User: Here is the target, an ABM domain-containing protein from Acetobacteraceae: MFIAMNRFKVRPDSEDMFLARWLDREVSLCGVPGFVAIRFMKGDVYETYILYASETTWVSREAFDDWKQSDVFRTAHRTAGQGEMLTIERRESNGFEVLKTVSALS

And here is the starting binder, an antibody Fv: VH: QVQLQESGPGLVKPSQTLSLTCSFSGFSSSTSGLNGGWIRQPSGKGLEWLAHITRLDRKKYNPSLKSRLTISKDTSKNQVSLKITSVTAADTAVYFCAHVNFDLGKIDYWGQGTLVTVSS VL: DIQMTQSTSSLSASVGDRVTITCRASQSINNWLNWYQQKPGKAVKLLIYYADELESGVPSRFSGSGSGTDYTLTISSLQQEDFATYFCQQSNTLEFTFGQGTKLEIK

Modelled complex:
Amino acid sequence: MFIAMNRFKVRPDSEDMFLARWLDREVSLCGVPGFVAIRFMKGDVYETYILYASETTWVSREAFDDWKQSDVFRTAHRTAGQGEMLTIERRESNGFEVLKTVSALS
Amino acid sequence: QVQLQESGPGLVKPSQTLSLTCSFSGFSSSTSGLNGGWIRQPSGKGLEWLAHITRLDRKKYNPSLKSRLTISKDTSKNQVSLKITSVTAADTAVYFCAHVNFDLGKIDYWGQGTLVTVSS
Amino acid sequence: DIQMTQSTSSLSASVGDRVTITCRASQSINNWLNWYQQKPGKAVKLLIYYADELESGVPSRFSGSGSGTDYTLTISSLQQEDFATYFCQQSNTLEFTFGQGTKLEIK
């Protein structure tokens, strides 16, 4: 299981535009091979930025890599470079292999 | 097939409140729900954006009209509604509802429009 | 607010002509510029988004170009069904604004 994370330090005066383009968008991941789930998250509020993050879960790194090379990805990220005007710095992107999962109900 | 259909009164008297409703259909269950908006066009004139509402209930209004506008939605009915208070002859127009794709910054679907005439 | 100007209100052309319609923004809009087609009795149709991206189902004779404040819609070989009014619209802000429209008429 593989998790891809993106973190955004959003300018307070750009929060509405950021949310409109990032949170209120139509999510095109349904039906993508190996996609499991996506979470859109708001973090702490700081004086110069507001932290937002997405967490996308995949069955494997290979599934994630295949999606990143797909037409679905290219279409969904056609305007991705414009998001950097809404943040104080470039988004932080990291990938993680899940080593262990502990569930409350298992 | 995506369809947007406006419903409105056709004729409204000056000083009354104009109420419009738009029904959204043909969207898949996995899409963003009701990202809707309203645009109007007076006879022989250009398009004027009025308001939009997002699936998470965030709203924006045309600043020149915002004191008179109220946009709302009913997600269970797939409907977006607009009210305009204190109407005058200047509010006579064809009113379009629209679906907005905010990620791509575009108005991807429009209704056919409904004529609303403000007259005594 | 961002004002959108289409300096030409009407334009006459013949089938087969190459047609160019221009749009100017009052400030840079970073390619957040869309083009729409309006015909009497029909729903408004999106043609081009993000300055140069062709909407699905739109004929390839339509293309968009430009950057900053100056944007252009081009129809490479005009067809009978292309006689309509064309609007530009900016989405650089959440307060959308439209150009006044350019009516394309049969010569």

Where do they meet?

Expert: The site is mostly helical, covering parts of the target from Glu15 to Val27 and from Thr75 to Thr79, plus Gln82 in a loop. The heavy chain faces target Leu19, Ala20, Leu23 and Asp24, while the light chain reaches target Met17, Arg21, Arg78, Thr79 and Gln82. Numbering runs sequentially along each chain and follows no antibody scheme. All structures and outcomes here are model predictions, so experiments might show something different.

User: Evaluate heavy-chain R58H: better binder, worse binder, or equivalent?

Expert: A worse binder, by prediction. Heavy-chain Arg58, in CDR-H2, lies against target Leu19 and forms a salt bridge with target Asp24. Histidine is shorter and mostly neutral, so it plausibly cannot replace that bridge, though the mutant cannot be placed reliably on the target.

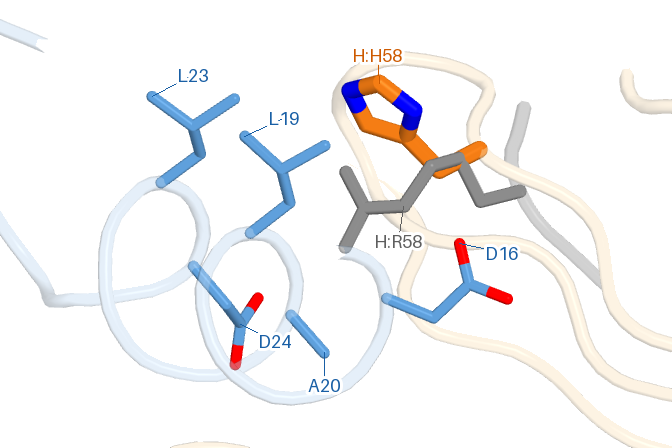
Heavy-chain R58H, with the old side chain gray, the new one orange, and target residues including Leu19 and Asp24 blue. Only one of the repeated predictions is pictured each time, with dashes for its possible hydrogen bonds; some don't hold up in repeat predictions, and the text doesn't count them.

User: Do heavy-chain N35H, T54K and R58Y improve complementarity with the target?

Expert: No, predicted binding worsens. All three original residues engage target Asp24: heavy-chain Asn35 hydrogen-bonds to its backbone, Thr54 rests against it and Arg58 pairs with its charge. Replacing them together may disrupt that cluster, but the mutant's pose is too uncertain to say. The starting design remains the running best.

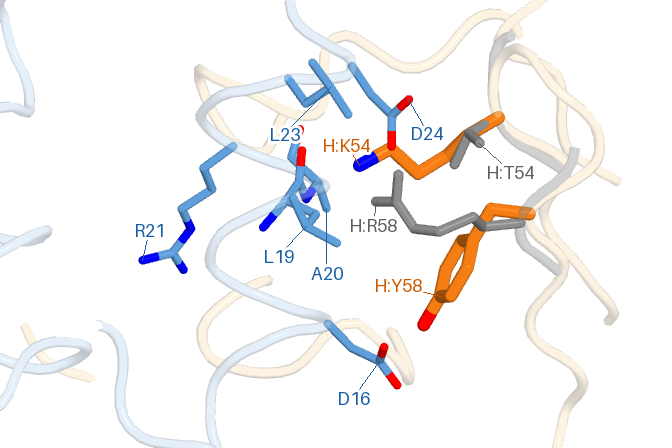
Heavy-chain R58Y and T54K laid onto the earlier design's pose, near target Leu19, Leu23 and Asp24.

User: Is the mutant with heavy-chain K60H and I107L worse at binding than the running best?

Expert: No, it is predicted to be better, and both mutations carry forward. Heavy-chain position 60 trades a salt bridge with target Asp16 for packing against it, while position 107, in CDR-H3, has no lasting target contact either way. Light-chain Trp32 and the backbone of light-chain Asn30 gain hydrogen bonds to target Gln82. The Fv may sit a little differently, but neither mutation can be credited alone.

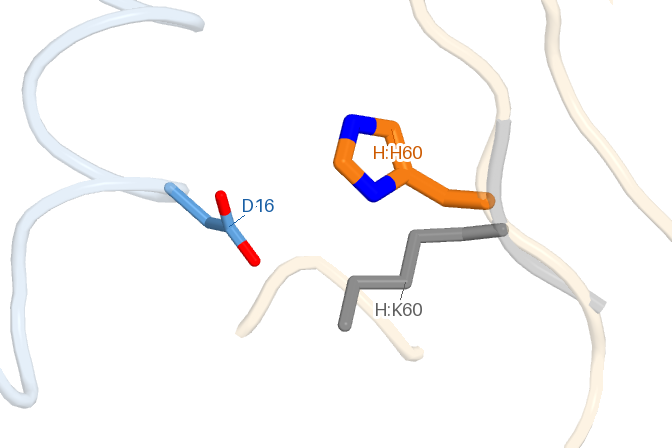
Heavy-chain K60H beside target Asp16.

User: Suppose heavy-chain F27Y and S30T are introduced with light-chain L94V. What happens to binding?

Expert: Little change is predicted, and they are not kept. Heavy-chain Tyr27 turns a glancing contact with target Glu26 into a hydrogen bond, while position 30 stays disengaged. The shorter light-chain Val94 holds target Asp16 and Met17 but loses Ala20, and light-chain Asn30 loses its bond to target Gln82. Gains and losses may cancel.

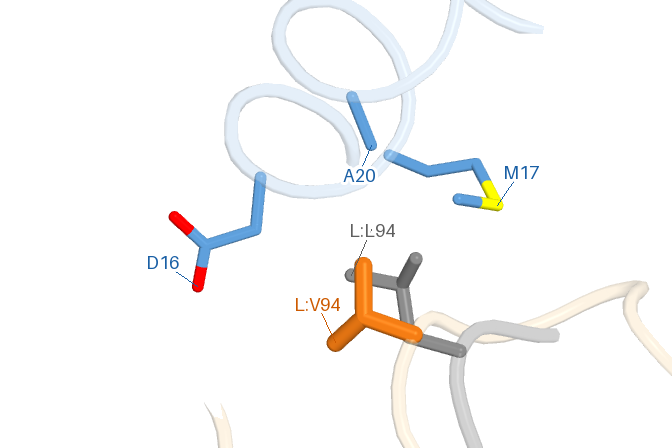
Light-chain L94V with target Asp16, Met17 and Ala20.

User: Evaluate light-chain E53D: better, worse, or equivalent?

Expert: Equivalent in the predictions, so light-chain Glu53 stays. Either acid at this CDR-L2 position lies against target Arg78 and forms a salt bridge with it, suggesting the shorter reach suffices. The bond from light-chain Asn30 to target Gln82 disappears at no evident cost.

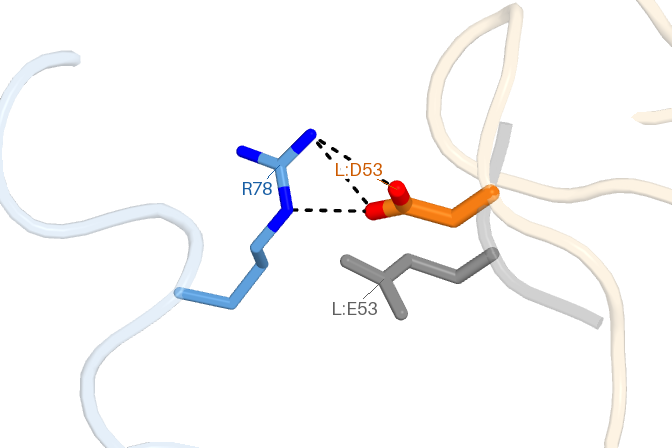
Light-chain E53D beside target Arg78.

User: Does light-chain E53W improve the fit?

Expert: No, computed binding is about unchanged, and the mutation is dropped. Tryptophan gives up the salt bridge but lays its ring against target Arg78 and Thr79. Light-chain Tyr49 gains a hydrogen bond to that arginine, while light-chain Tyr50 and Asn30 lose contacts with target Thr79 and Gln82, respectively. The salt bridge appears replaceable.

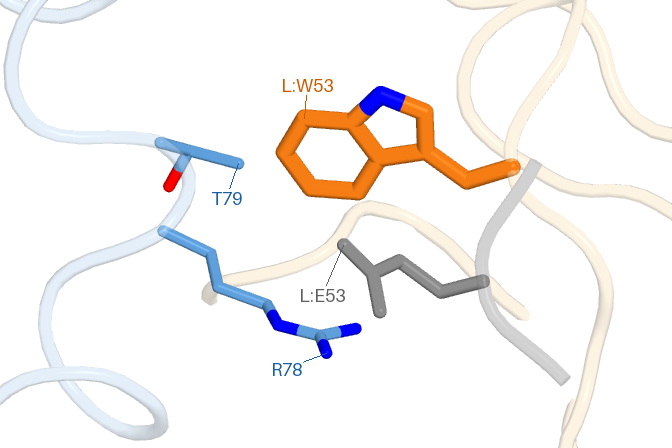
Light-chain E53W with target Arg78 and Thr79.

User: Is the light-chain W32Y mutant a worse binder than the running best?

Expert: No, it is modelled as better and becomes the running best. In CDR-L1, tryptophan covers target Arg21, Thr79 and Gln82 and hydrogen-bonds to Gln82. Tyrosine still lies against Arg21 and Gln82 but bonds to Arg21, so a smaller ring with a hydroxyl may suit that arginine. Heavy-chain Phe102 gains packing with target Asp24, and heavy-chain Asp103 a salt bridge with target Arg25, although other contacts go, including the bond from heavy-chain His99 to target Glu26.

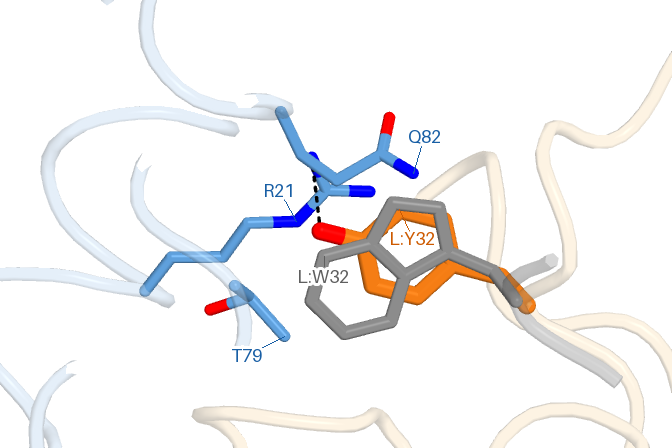
Light-chain W32Y with target Arg21, Thr79 and Gln82.

User: Suppose light-chain S91G is introduced. What happens?

Expert: Binding is expected to weaken, so the running best stands. Light-chain Ser91, in CDR-L3, only grazes target Met17 and Arg21, and glycine grazes just Arg21. The cost may be indirect: among other losses, heavy-chain Arg58 gives up a salt bridge with target Asp16, and heavy-chain Phe102 its packing with target Asp24.

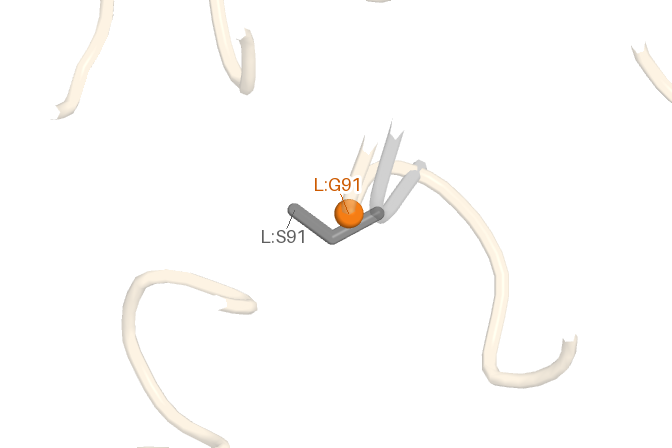
Light-chain S91G, with no target residue near enough to draw.

User: Evaluate heavy-chain R58V with F102M: better, worse, or equivalent?

Expert: Worse, by prediction, and neither is kept. Heavy-chain Arg58 bridges to target Asp16 and Asp24 and lies against Leu19, whereas the short, uncharged valine holds nothing steadily. Heavy-chain Met102 preserves the packing with target Ala20 and Asp24 and adds a backbone hydrogen bond. Losing arginine seems the likelier cause, though this mutant does not isolate it.

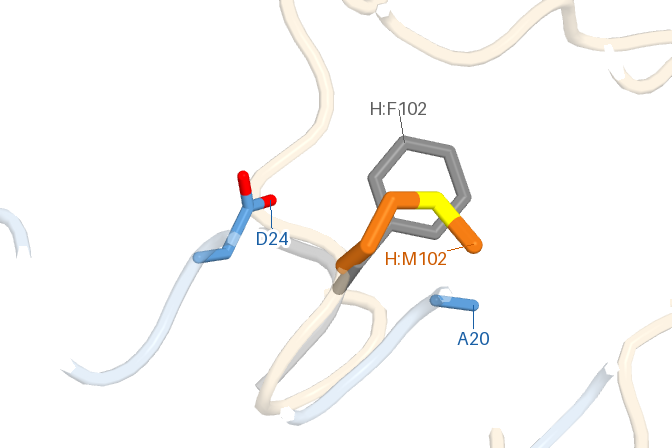
Heavy-chain F102M with target Ala20 and Asp24.

User: Do heavy-chain S32N and light-chain Y49V improve complementarity?

Expert: No, predicted binding stays about level, and neither carries forward. Heavy-chain Asn32 picks up a faint contact with target Glu26, while light-chain position 49, in the framework, loses one with target Arg78. Both seem peripheral.

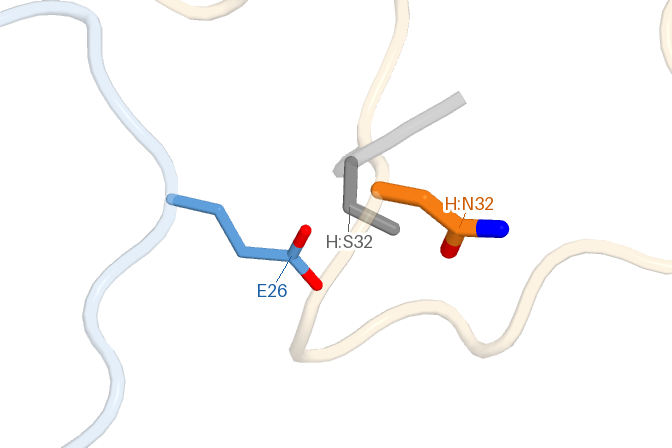
Heavy-chain S32N near target Glu26.

User: Is the mutant with heavy-chain R55Q and D103A worse than the running best?

Expert: No, its computed binding is better, and both mutations are kept. Heavy-chain Arg55 only brushes the target, whereas Gln55 hydrogen-bonds to target Asp24. Heavy-chain Ala103 gives up the salt bridge with target Arg25 but nestles against Arg21, Asp24 and Arg25, with its backbone bonding to target Thr79. Removing a negative charge near Asp24 may help, though the two mutations' effects cannot be separated.

Nearby, heavy-chain Asn35 switches from that aspartate's backbone to its side chain as heavy-chain Thr54 lets go. Heavy-chain Leu56 and Arg58 reach target Leu19 and Glu15, respectively.

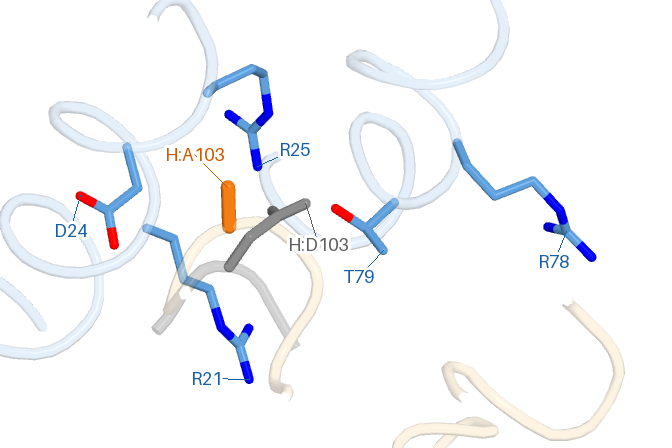
Heavy-chain D103A among target Arg21, Asp24, Arg25 and Thr79.

User: Suppose heavy-chain L104F and light-chain N92Y go in. What happens to binding?

Expert: It is predicted to weaken, leaving the running best unchanged. Heavy-chain Phe104 rests on target Thr79, which leucine only skims. Light-chain Tyr92 keeps the backbone bond to target Arg21 and adds packing with target Met85. However, heavy-chain Asn35 and Gln55 lose their bonds to the target Asp24 side chain, and heavy-chain Leu56 leaves target Leu19, which may outweigh the new packing.

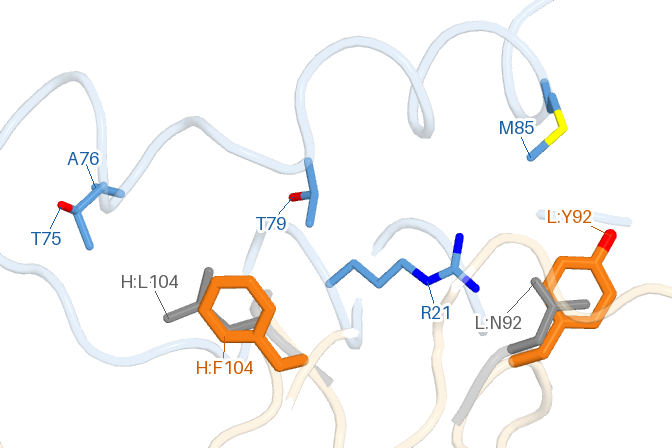
Heavy-chain L104F and light-chain N92Y with target Arg21, Thr79 and Met85.

User: Evaluate heavy-chain H60P: better, worse, or equivalent?

Expert: Far worse in the predictions, so heavy-chain His60 stays. Proline loses the packing with target Asp16, and the same heavy-chain contacts with target Asp24 and Leu19 disappear. Contacts alone hardly explain so large a drop. Proline restricts the backbone and lacks an amide hydrogen, so it may distort CDR-H2.

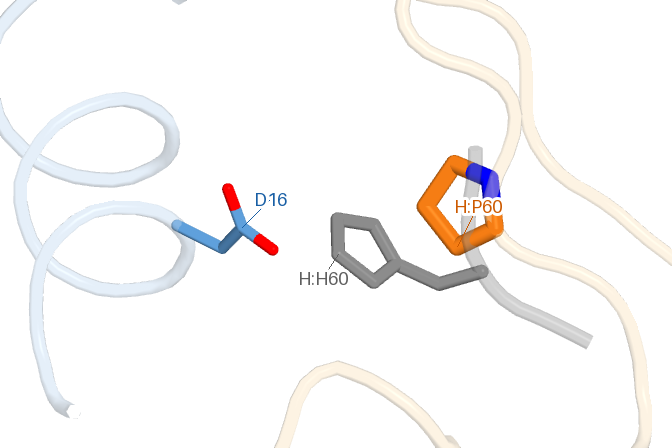
Heavy-chain H60P near target Asp16.

User: Do heavy-chain V100I and L104F with light-chain S91G improve the fit?

Expert: No, modelled binding worsens, and the mutant is set aside. Heavy-chain Phe104 gains packing with target Arg78 and Thr79, and light-chain Gly91 keeps serine's backbone bond to target Arg21. Heavy-chain Ile100 loses valine's faint contact with target Asp24. Heavy-chain Asn35, Gln55 and Leu56 again lose their hold on the target's Asp24 side chain and Leu19, a possible source of the cost.

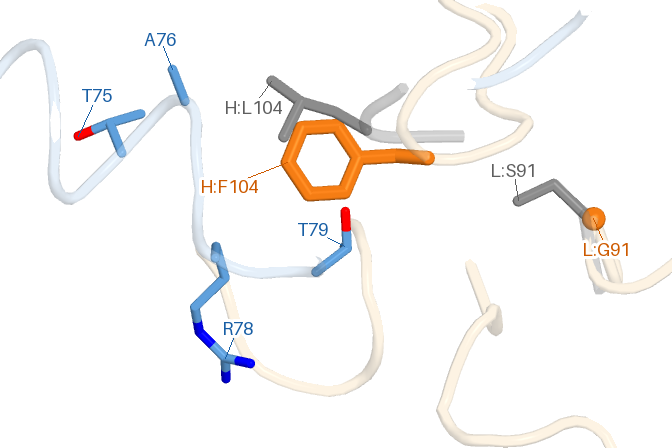
Heavy-chain L104F and light-chain S91G, with target residues including Arg78 and Thr79.

User: Is light-chain S91G alone, on the present running best, a worse binder?

Expert: Yes, it is predicted to be worse, and the running best stands. The backbone bond from light-chain position 91 to target Arg21 fades to a slight touch, and those same contacts with target Asp24 and Leu19 go. Glycine's flexibility may unsettle the loop in this setting.

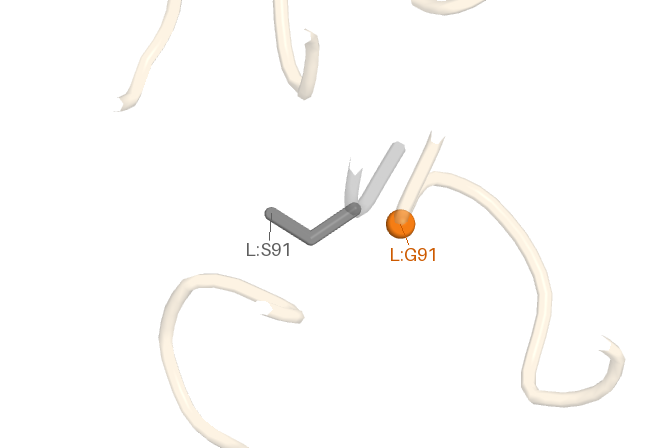
Light-chain S91G, with no target residue within drawing range.

User: Suppose heavy-chain L104F is combined with light-chain S91G and N92Y. What happens?

Expert: Binding is expected to improve, and this becomes the running best. Heavy-chain Phe104 firms up the contact with target Thr79, and light-chain Gly91 and Tyr92 keep the backbone bonds to target Arg21. The hydrogen bonds to target Asp24 survive this time. Heavy-chain Gln55 adds packing with target Leu23 and heavy-chain Phe102 a backbone bond to target Arg21, while heavy-chain Ala103 leaves target Arg25.

S91G alone and the other two as a pair both fare worse, so the benefit depends on the combination. Perhaps glycine lets the interface accommodate the larger rings.

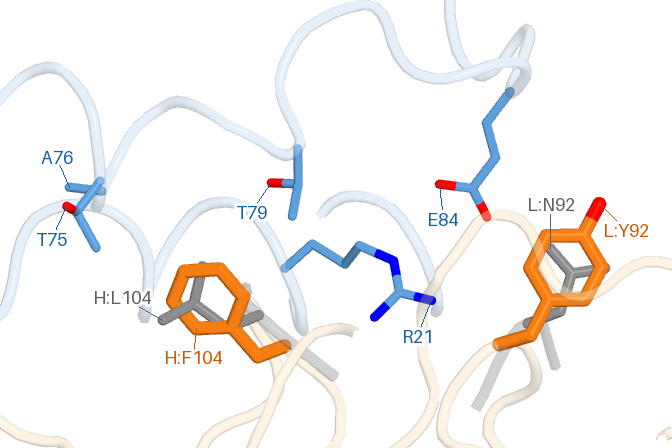
Heavy-chain L104F and light-chain N92Y with target Arg21, Thr79 and Glu84.

User: Evaluate heavy-chain Q55S and H60K with light-chain Y92A: better, worse, or equivalent?

Expert: A worse binder, as computed, and none is kept. Heavy-chain Ser55 loses glutamine's contacts with target Leu23 and Asp24, presumably for lack of reach. Light-chain Ala92 loses the backbone bond to target Arg21, while heavy-chain position 60 only grazes target Asp16 either way. No single mutation can be blamed.

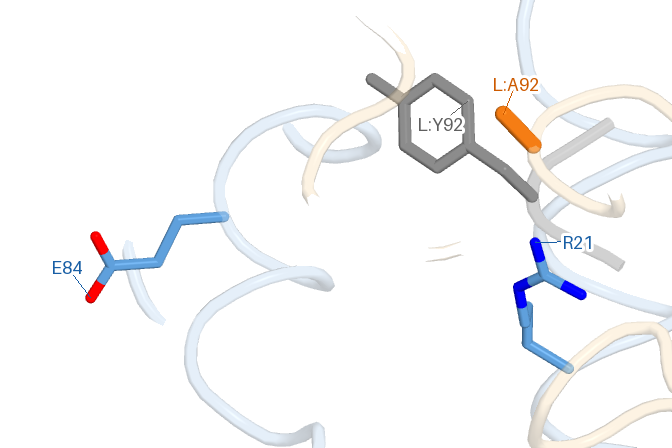
Light-chain Y92A with target Arg21 and Glu84.

User: Does heavy-chain N101R improve complementarity?

Expert: No, predicted binding worsens, so heavy-chain Asn101 stays. Asparagine skims target Asp24 and Val27, whereas arginine presses against Asp24 and forms a salt bridge. But heavy-chain Asn35 and Gln55 lose their bonds to that aspartate, and heavy-chain Phe102 its backbone bond to target Arg21. The new bridge seems to displace more useful contacts.

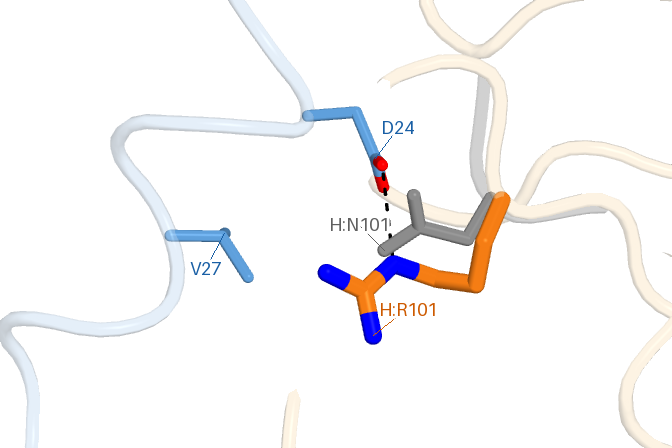
Heavy-chain N101R with target Asp24 and Val27.

User: Which design is best overall?

Expert: The one with heavy-chain R55Q, K60H, D103A, L104F and I107L and light-chain W32Y, S91G and N92Y. It is predicted to bind far better than the start, with a confidently modelled interface.

Its sequence is: VH: QVQLQESGPGLVKPSQTLSLTCSFSGFSSSTSGLNGGWIRQPSGKGLEWLAHITQLDRKHYNPSLKSRLTISKDTSKNQVSLKITSVTAADTAVYFCAHVNFAFGKLDYWGQGTLVTVSS VL: DIQMTQSTSSLSASVGDRVTITCRASQSINNYLNWYQQKPGKAVKLLIYYADELESGVPSRFSGSGSGTDYTLTISSLQQEDFATYFCQQGYTLEFTFGQGTKLEIK

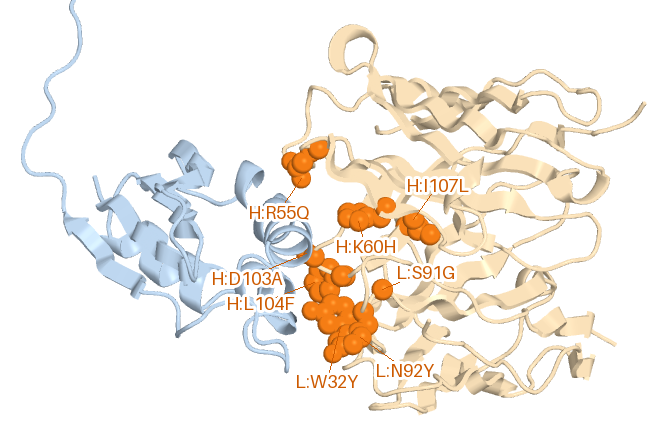
The whole final complex, with the target pale blue, the binder pale orange and side chains that differ from the start as orange spheres.

User: What does this target want from a binder?

Expert: The predictions favor neutral hydrogen-bonding partners for target Asp24, namely heavy-chain Asn35 and Gln55, with a small Ala103 alongside. They favor a long, positive heavy-chain Arg58 for target Glu15 and Asp16. Hydrophobic heavy-chain Leu56 and Phe102 and light-chain Leu94 cover the target's Met17, Leu19, Ala20 and Leu23.

Target Arg21 is best met by light-chain Tyr32 and by backbone bonds from both CDR3 loops. Heavy-chain Phe104, on target Thr79, is favored only together with light-chain Gly91 and Tyr92. Light-chain Tyr50, Asp52 and Glu53 offer target Arg78 a ring and negative charges, though light-chain position 53 also tolerates aspartate or tryptophan.

The predictions argue against replacing heavy-chain Arg58, placing proline at heavy-chain position 60 or arginine at 101, and introducing light-chain Gly91 alone. They also caution against new contacts that come at the expense of the hydrogen bonds around target Asp24.